The starting design was a 65-residue minibinder modelled against N-alpha-acetyltransferase 40 from Ascaridoidea, possibly a single domain of that protein.

Target sequence: MPNPVQALKCPIPAETPSGEQLSYSFLWGTHLDDELFAWIFNLFVNNMRTFYELSQWGYDEVSKKQELTATTSRYIIVRNANGTPIAYCHYRFDMDHDSAVVYCFEIQVEEKYQSHGIGTIMISILESLGRK

Starting binder: MKISPKARILSFVLNLDDDTVRLRIMIVEEEDGKTTATVVEIEDISIEEFRSLVNSKPFRLAFGI

Structure prediction before any mutation:
């Protein structure tokens, strides 16, 4: 499926509550350039590092960077009208017994865009991808 | 004493042949100046239940999505 957004049968919000246009793109983890990777990693750290450190999992920077750049990793990247990335979804396809599954490693959204349904749209995209 | 739970989605697995989801979340609690973070795994959620949950406004506000 060359454009998974077009495979969806439901409307996808084109704007933020402030009226800002959003775009969605799809990338393999091996195609992240250094700037995009740095943004992804910094967003994860800003949103999640403290929670990981407080949890029974702890935080391992080397392990997280290896996970983000694995050859099986795939990304949905959301950008605002200026082309600035504002959210991502890190996922892969996998096998669980005899079923193909979609494994979502995380969804991260810039703070000012949180709670506006962007994450829910990405989850809807993942479901559509898995049904193909 | 004040409890202000916070939550985050850590990861989830969609099995679309079985229409089930396995969901991992983190619950952050503060009590008497102490902060704890607990990972909780929820198995065998139906896709219909998961879809309804993530589309709800209270969930999107609580989980930041």
């Amino acid at each position: 499926m060359p454009n998974p957004v077009q495979a969806l049968k439901c409307p996808i919000p084109a704007e933020t509550p402030s009226g800002e246009q959003l775009s969605y793109s799809f990338l393999w983890g091996t195609h992240l350039d250094d700037e995009l990777f740095a943004w992804i990693f910094n967003l994860f750290v800003n949103n999640m590092r403290t929670f990981y450190e407080l949890s029974q999992w702890g935080y391992d920077e080397v392990s997280k960077k290896q996970e983000l750049t694995a050859t099986t990793s795939r990304y949905i990247i959301v950008r605002n009208a200026n082309g600035t990335p504002i959210a991502y979804c890190h996922y892969r396809f996998d096998m669980d017994h005899d079923s193909a599954v979609v494994y979502c490693f995380e969804i991260q959204v810039e703070e000012k865009y949180q709670s506006h349904g962007i994450g829910t749209i990405m989850i809807s995209i993942l479901e559509s991808l898995g049904r193909k | 004493m004040k409890i202000s739970p916070k939550a985050r989605i850590l990861s989830f697995v969609l099995n679309l042949d079985d229409d089930t989801v396995r969901l991992r979340i983190m619950i952050v609690e503060e009590e008497d100046g102490k902060t704890t973070a607990t990972v909780v795994e929820i198995e065998d959620i139906s896709i219909e239940e998961f879809r309804s949950l993530v589309n709800s406004k209270p969930f999107r506000l609580a989980f930041g999505i």

The binder's first strand paired with a target strand, F12 and L14 forming backbone hydrogen bonds with target C104 and V102. Its sheet covered target F51, Y52, L54 and W57, while its first helix lay against target I123 and E127. All structures and binding effects described here came from computation and would need testing in the laboratory.

The first mutant combined the binder swaps S11→D, A37→V and S46→P. S11 had touched target F105, and A37, on the third strand, target L54 and S55; S46 had no lasting partner. Predicted affinity increased, making this the running best. D11 hydrogen-bonded to target Y103 and the larger V37 reached target F51, either of which may have helped.

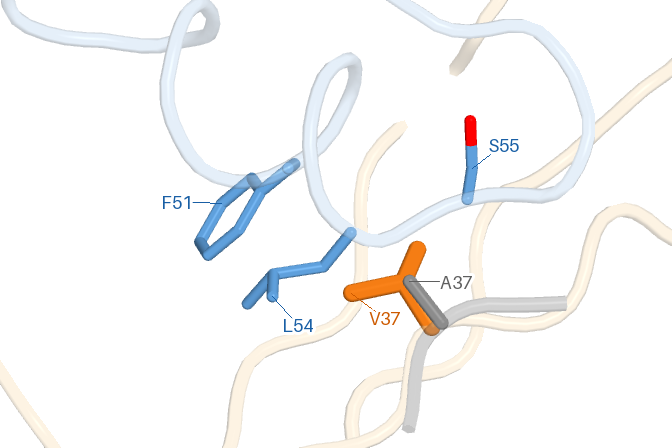
A37→V beside target F51, L54 and S55, with the old side chain gray, the new one orange and target residues blue. In every panel, a dashed line is a polar contact in that particular model; a bond that most other predictions lack is treated as absent in the text.

D11→V and F12→N altered the first strand, where D11 met target Y103 and F105, and F12 nestled among target C104, I107, I123 and L126. The pair was predicted to be severely damaging. No reliable binding arrangement emerged, plausibly because a polar amide suited that hydrophobic pocket poorly and valine could not supply D11's hydrogen bond.

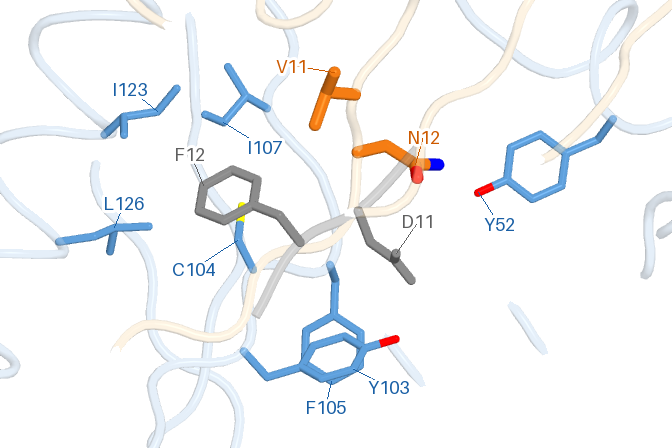
F12→N and D11→V laid onto the earlier pose, near target Y103, F105, I107 and I123.

Two loops changed with L16→E and I65→Y. L16 had rested on target E127, G130 and R131, and I65 had bonded to the backbone of target G117 through G119. The mutant was computed to be unfavorable. Y65 reached target I107, which F12 lost, and E16 left target E127, perhaps through charge repulsion.

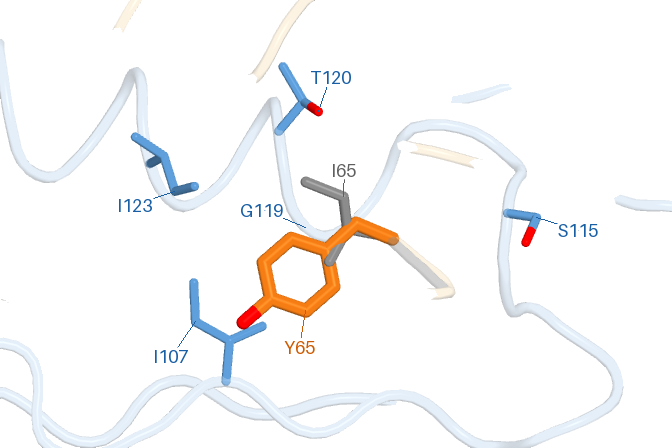
I65→Y with target I107, G119 and I123.

L10→I, D19→E and I47→E replaced residues that touched target Y52 and W57, R131, and E127, respectively. Predicted affinity hardly moved. I10 retained only target W57, and the salt bridge to target R131 passed from position 19 to E47, possibly an even trade.

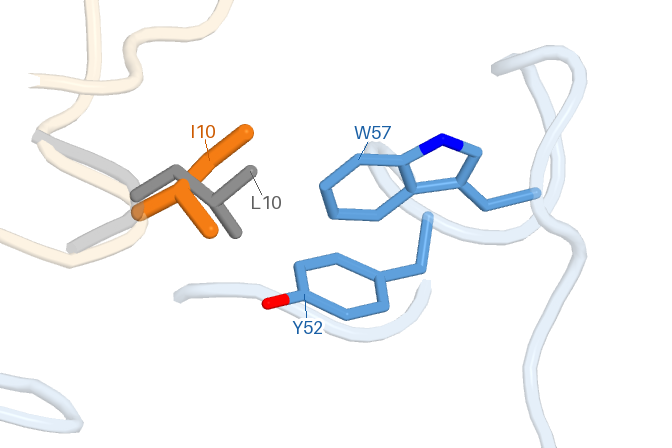
L10→I beside target Y52 and W57.

K2→I changed a loop residue with no steady partner, and N15→R a first-strand residue lying on target V101. The swaps were predicted to be tolerated. R15 formed a salt bridge with target D96, but without a net gain the mutant was set aside.

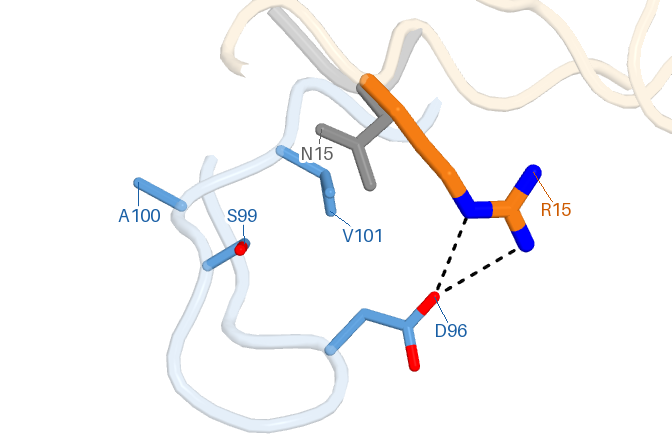
N15→R near target D96 and V101.

Next came L14→F, R24→K and F50→R. L14 had fitted against target V102, L126 and E127, R24 against target W57 and Y103, and F50 against target I123. Predicted affinity decreased sharply. F14 kept its backbone bond but lost side-chain contact with target V102 and L126, and K24 lost the hydrogen bond to target Y103. R50 paired with target E127, apparently too little compensation for the poorer packing.

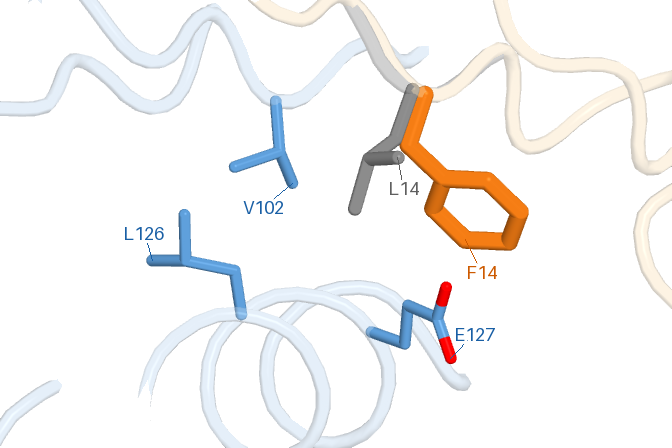
L14→F among target V102, L126 and E127.

D18→Q and L61→R changed residues that only grazed target S99 and S115, while G64→N replaced a glycine bonded to the backbone of target S115. The computed effect was neutral. N64 bonded to target Q114 instead, perhaps exchanging one polar contact for an equivalent.

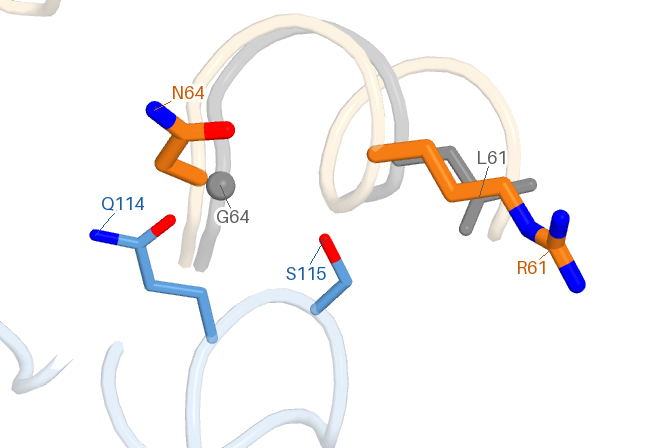
G64→N and L61→R near target Q114 and S115.

F12→L, in the hydrophobic pocket, came with L61→M at the fringe of target S115. Predicted binding was essentially unchanged. L12 held target C104 and I123 while losing I107 and L126, and M61 settled against target S115. A smaller nonpolar residue seemed adequate for the pocket.

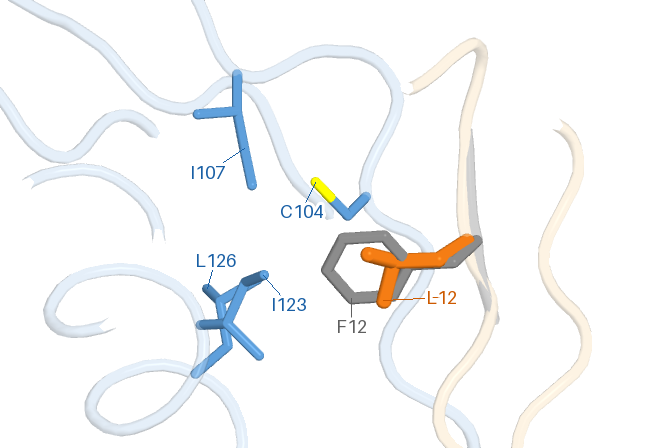
F12→L with target C104, I107, I123 and L126.

L10→A shortened the first-strand side chain on target Y52 and W57, and L61→K changed the second helix near target S115. The pair was predicted to boost binding and joined the running best. A10 kept target W57, and K61 made a backbone hydrogen bond with target S115. Binder I3 now reached target T50 and F51, and R8 bonded to target N47, suggesting that less bulk let the sheet settle differently.

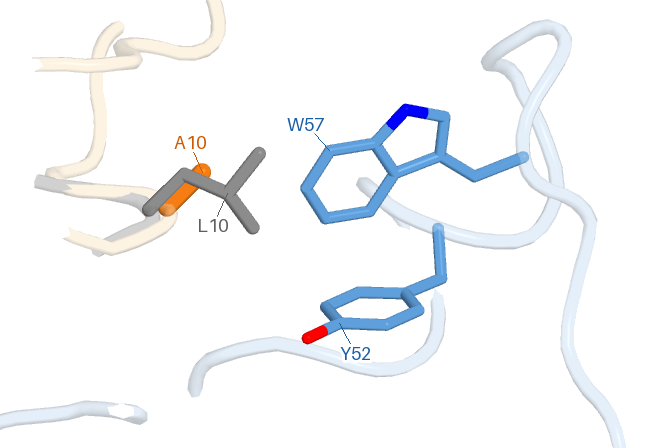
L10→A beside target Y52 and W57.

L16→K, V37→F and V54→F followed. L16 had contacted target A100, G130 and R131; V37, target F51, L54 and S55; and V54, target T120 and I123. Together they were predicted to diminish binding. K16 and F54 gained contacts, but F37 lacked valine's backbone bond to target L54, and L14's side chain slipped off target V102. The additions may have disturbed a better fit.

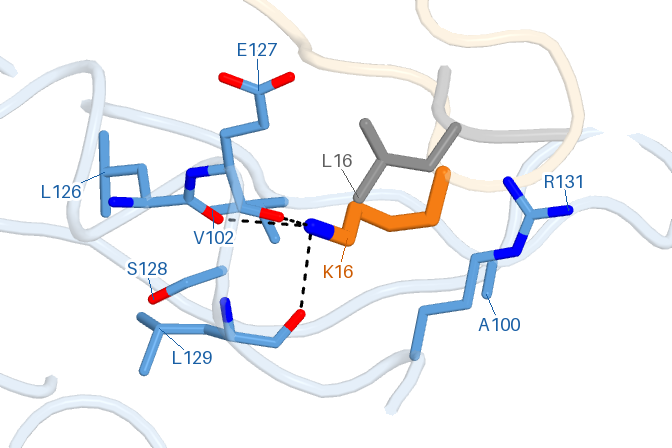
L16→K near target A100, V102, L126 and R131.

L16→Y changed the same loop beside target G130 and R131, along with R24→E and V39→A, both at sheet positions on target W57. Predicted affinity fell. Both sheet positions still touched that tryptophan, and Y16 spread onto target F93 and V102. It possibly displaced L14, which stopped packing against target V102 and L126.

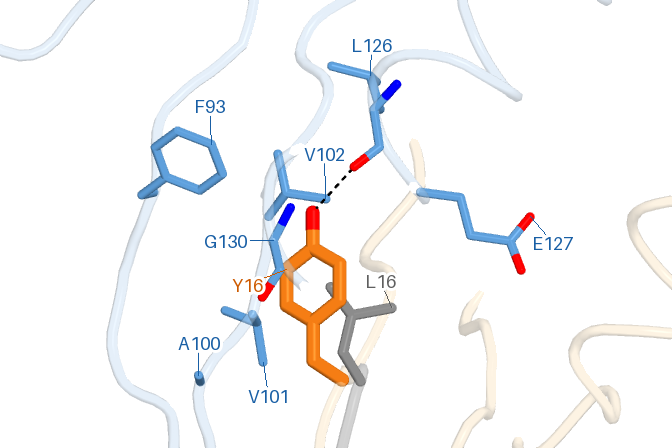
L16→Y among target F93, V102, L126 and G130.

M1→Y replaced the terminal residue on target T50, and M26→Y a second-strand residue amid target F51, Y52 and W57. The result was computed to be strongly unfavorable. Y1 had no stable partner, while Y26 added target M48 and S55. A rigid ring may have suited this aromatic cluster less than flexible methionine, though neither swap was tested alone.

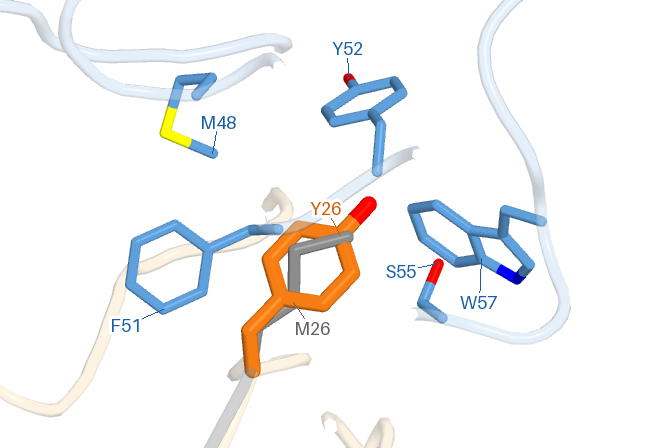
M26→Y with target M48, F51, Y52, S55 and W57.

L16→H, R51→Y and G64→D removed the leucine beside target G130, a salt bridge to target E127, and a glycine bonded to target Q114. This combination was predicted to be damaging. H16 bonded to the backbone of target E127 rather than A100, Y51 moved to target S124, and D64 merely touched target Q114. Losing the earlier polar links was a plausible cost.

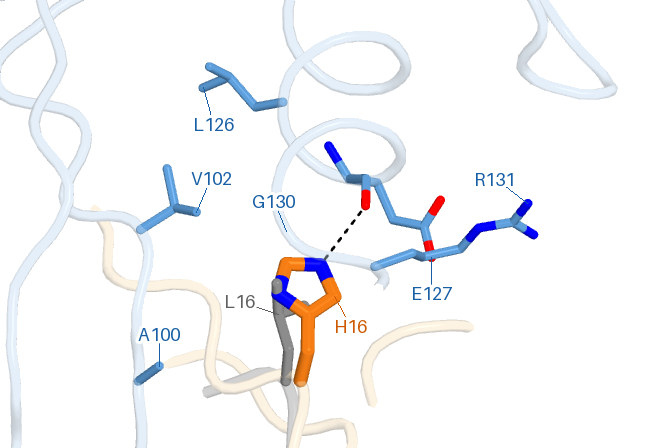
L16→H near target A100, E127, G130 and R131.

Another mutant joined L16→D, beside target G130 and R131, to T35→W at the edge of target L54 and V54→Y on target T120 and I123. It was predicted to be tolerated, without improvement. W35 stayed peripheral, while Y54 hydrogen-bonded to target E127, perhaps offsetting the loop's lost bonds to target A100 and D19's lost salt bridge.

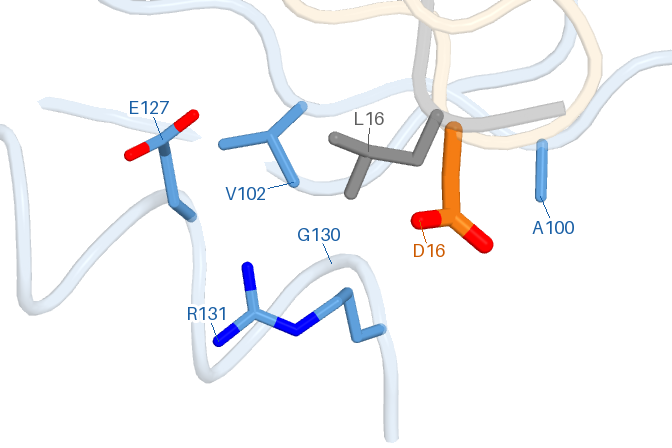
L16→D near target A100, G130 and R131.

A10→L restored leucine over target W57, accompanied by A7→S, at a position skimming target F51, and I47→V, at one resting on target E127. Predicted affinity decreased. L10 touched target Y52 instead, while S7 and V47 made little or no contact. The I3 and R8 contacts that had arrived with alanine disappeared, supporting the inference that position 10 benefited from being small.

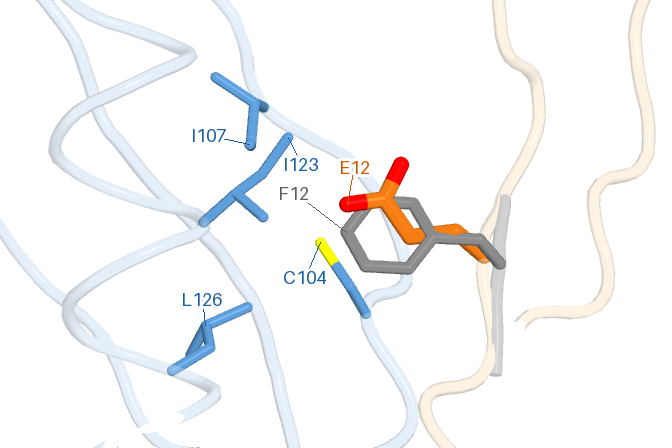
A10→L beside target Y52 and W57.

V13→T, R51→K and R60→Q spanned the first strand and both helices. V13 had touched target V101 and Y103, R51 had paired with target E127 close to positive R131, and R60 had lain on target G117. The set was predicted to be advantageous and became the running best. T13 kept only target V101. K51 preserved the salt bridge without the nearby like charge, and Q60 hydrogen-bonded to target G117 and T120; either could explain the gain.

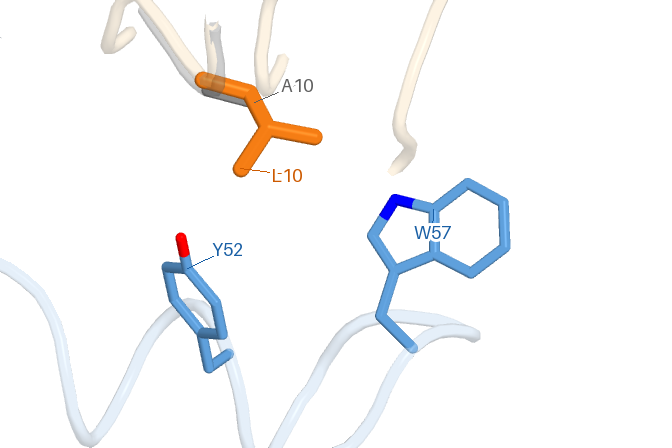
R60→Q with target S115, G117 and T120.

M1→N, F12→M and E48→Y replaced the methionine on target T50, the ring in the hydrophobic pocket, and an acid close to target E127. Computed binding stayed level. M12 held target C104 and I123, as leucine had, while N1 and Y48 made little or no contact. Relief of repulsion may have balanced the reduced packing.

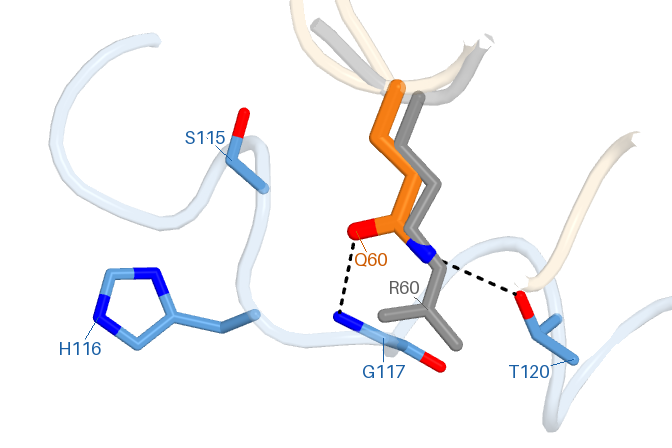
F12→M among target C104, I107, I123 and L126.

T36→E, V39→I and K57→Q changed residues that respectively brushed target L54, lay on target W57 and bonded to target S115. Predicted affinity was about the same, so the running best stood. I39 added target S55, but V54's packing and Q60's hydrogen bond at target T120 were lost, possibly cancelling any benefit.

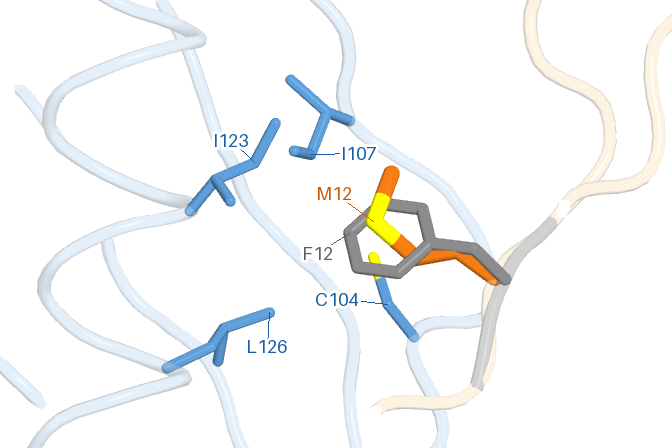
V39→I beside target S55 and W57.

The overall best design carried L10→A, S11→D, V13→T, A37→V, S46→P, R51→K, R60→Q and L61→K. It was predicted to be far better than the start, with a confidently modelled interface.

Final binder: MKISPKARIADFTLNLDDDTVRLRIMIVEEEDGKTTVTVVEIEDIPIEEFKSLVNSKPFQKAFGI

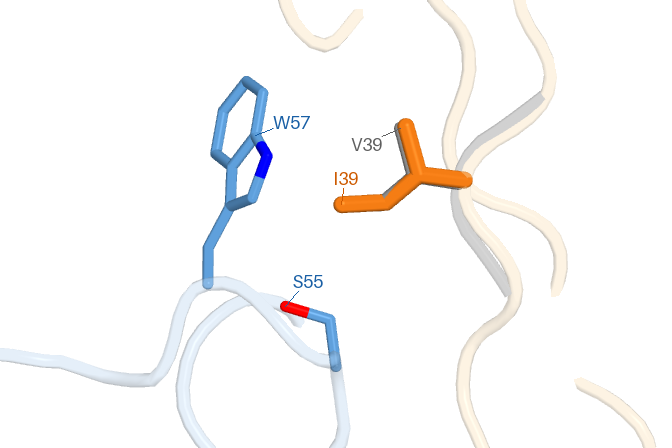

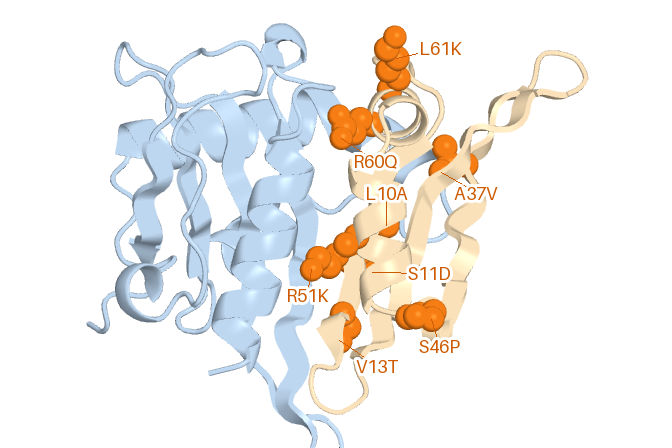

The whole final complex, with the target pale blue, the binder pale orange and side chains that differ from the start as orange spheres.

The predictions favored a binder strand paired with target V102 and C104, carrying nonpolar side chains at positions 12 and 14. Phenylalanine, leucine or methionine served at 12, and leucine at 14. Over target F51, Y52 and W57, they favored a small residue at binder position 10, methionine at 26 and valine at 37. The preferred polar contacts joined binder D11 to target Y103, K51 to target E127, and Q60 to target G117 and T120.

The largest predicted losses accompanied polar residues at binder position 12, phenylalanine at 14 with arginine at 50, and tyrosines at 1 and 26. No mutant replacing L16 improved the design, even when it added contacts. Because swaps always came in groups, these preferences remained inferences, but they consistently favored preserving the central hydrophobic fit over adding bulk around it.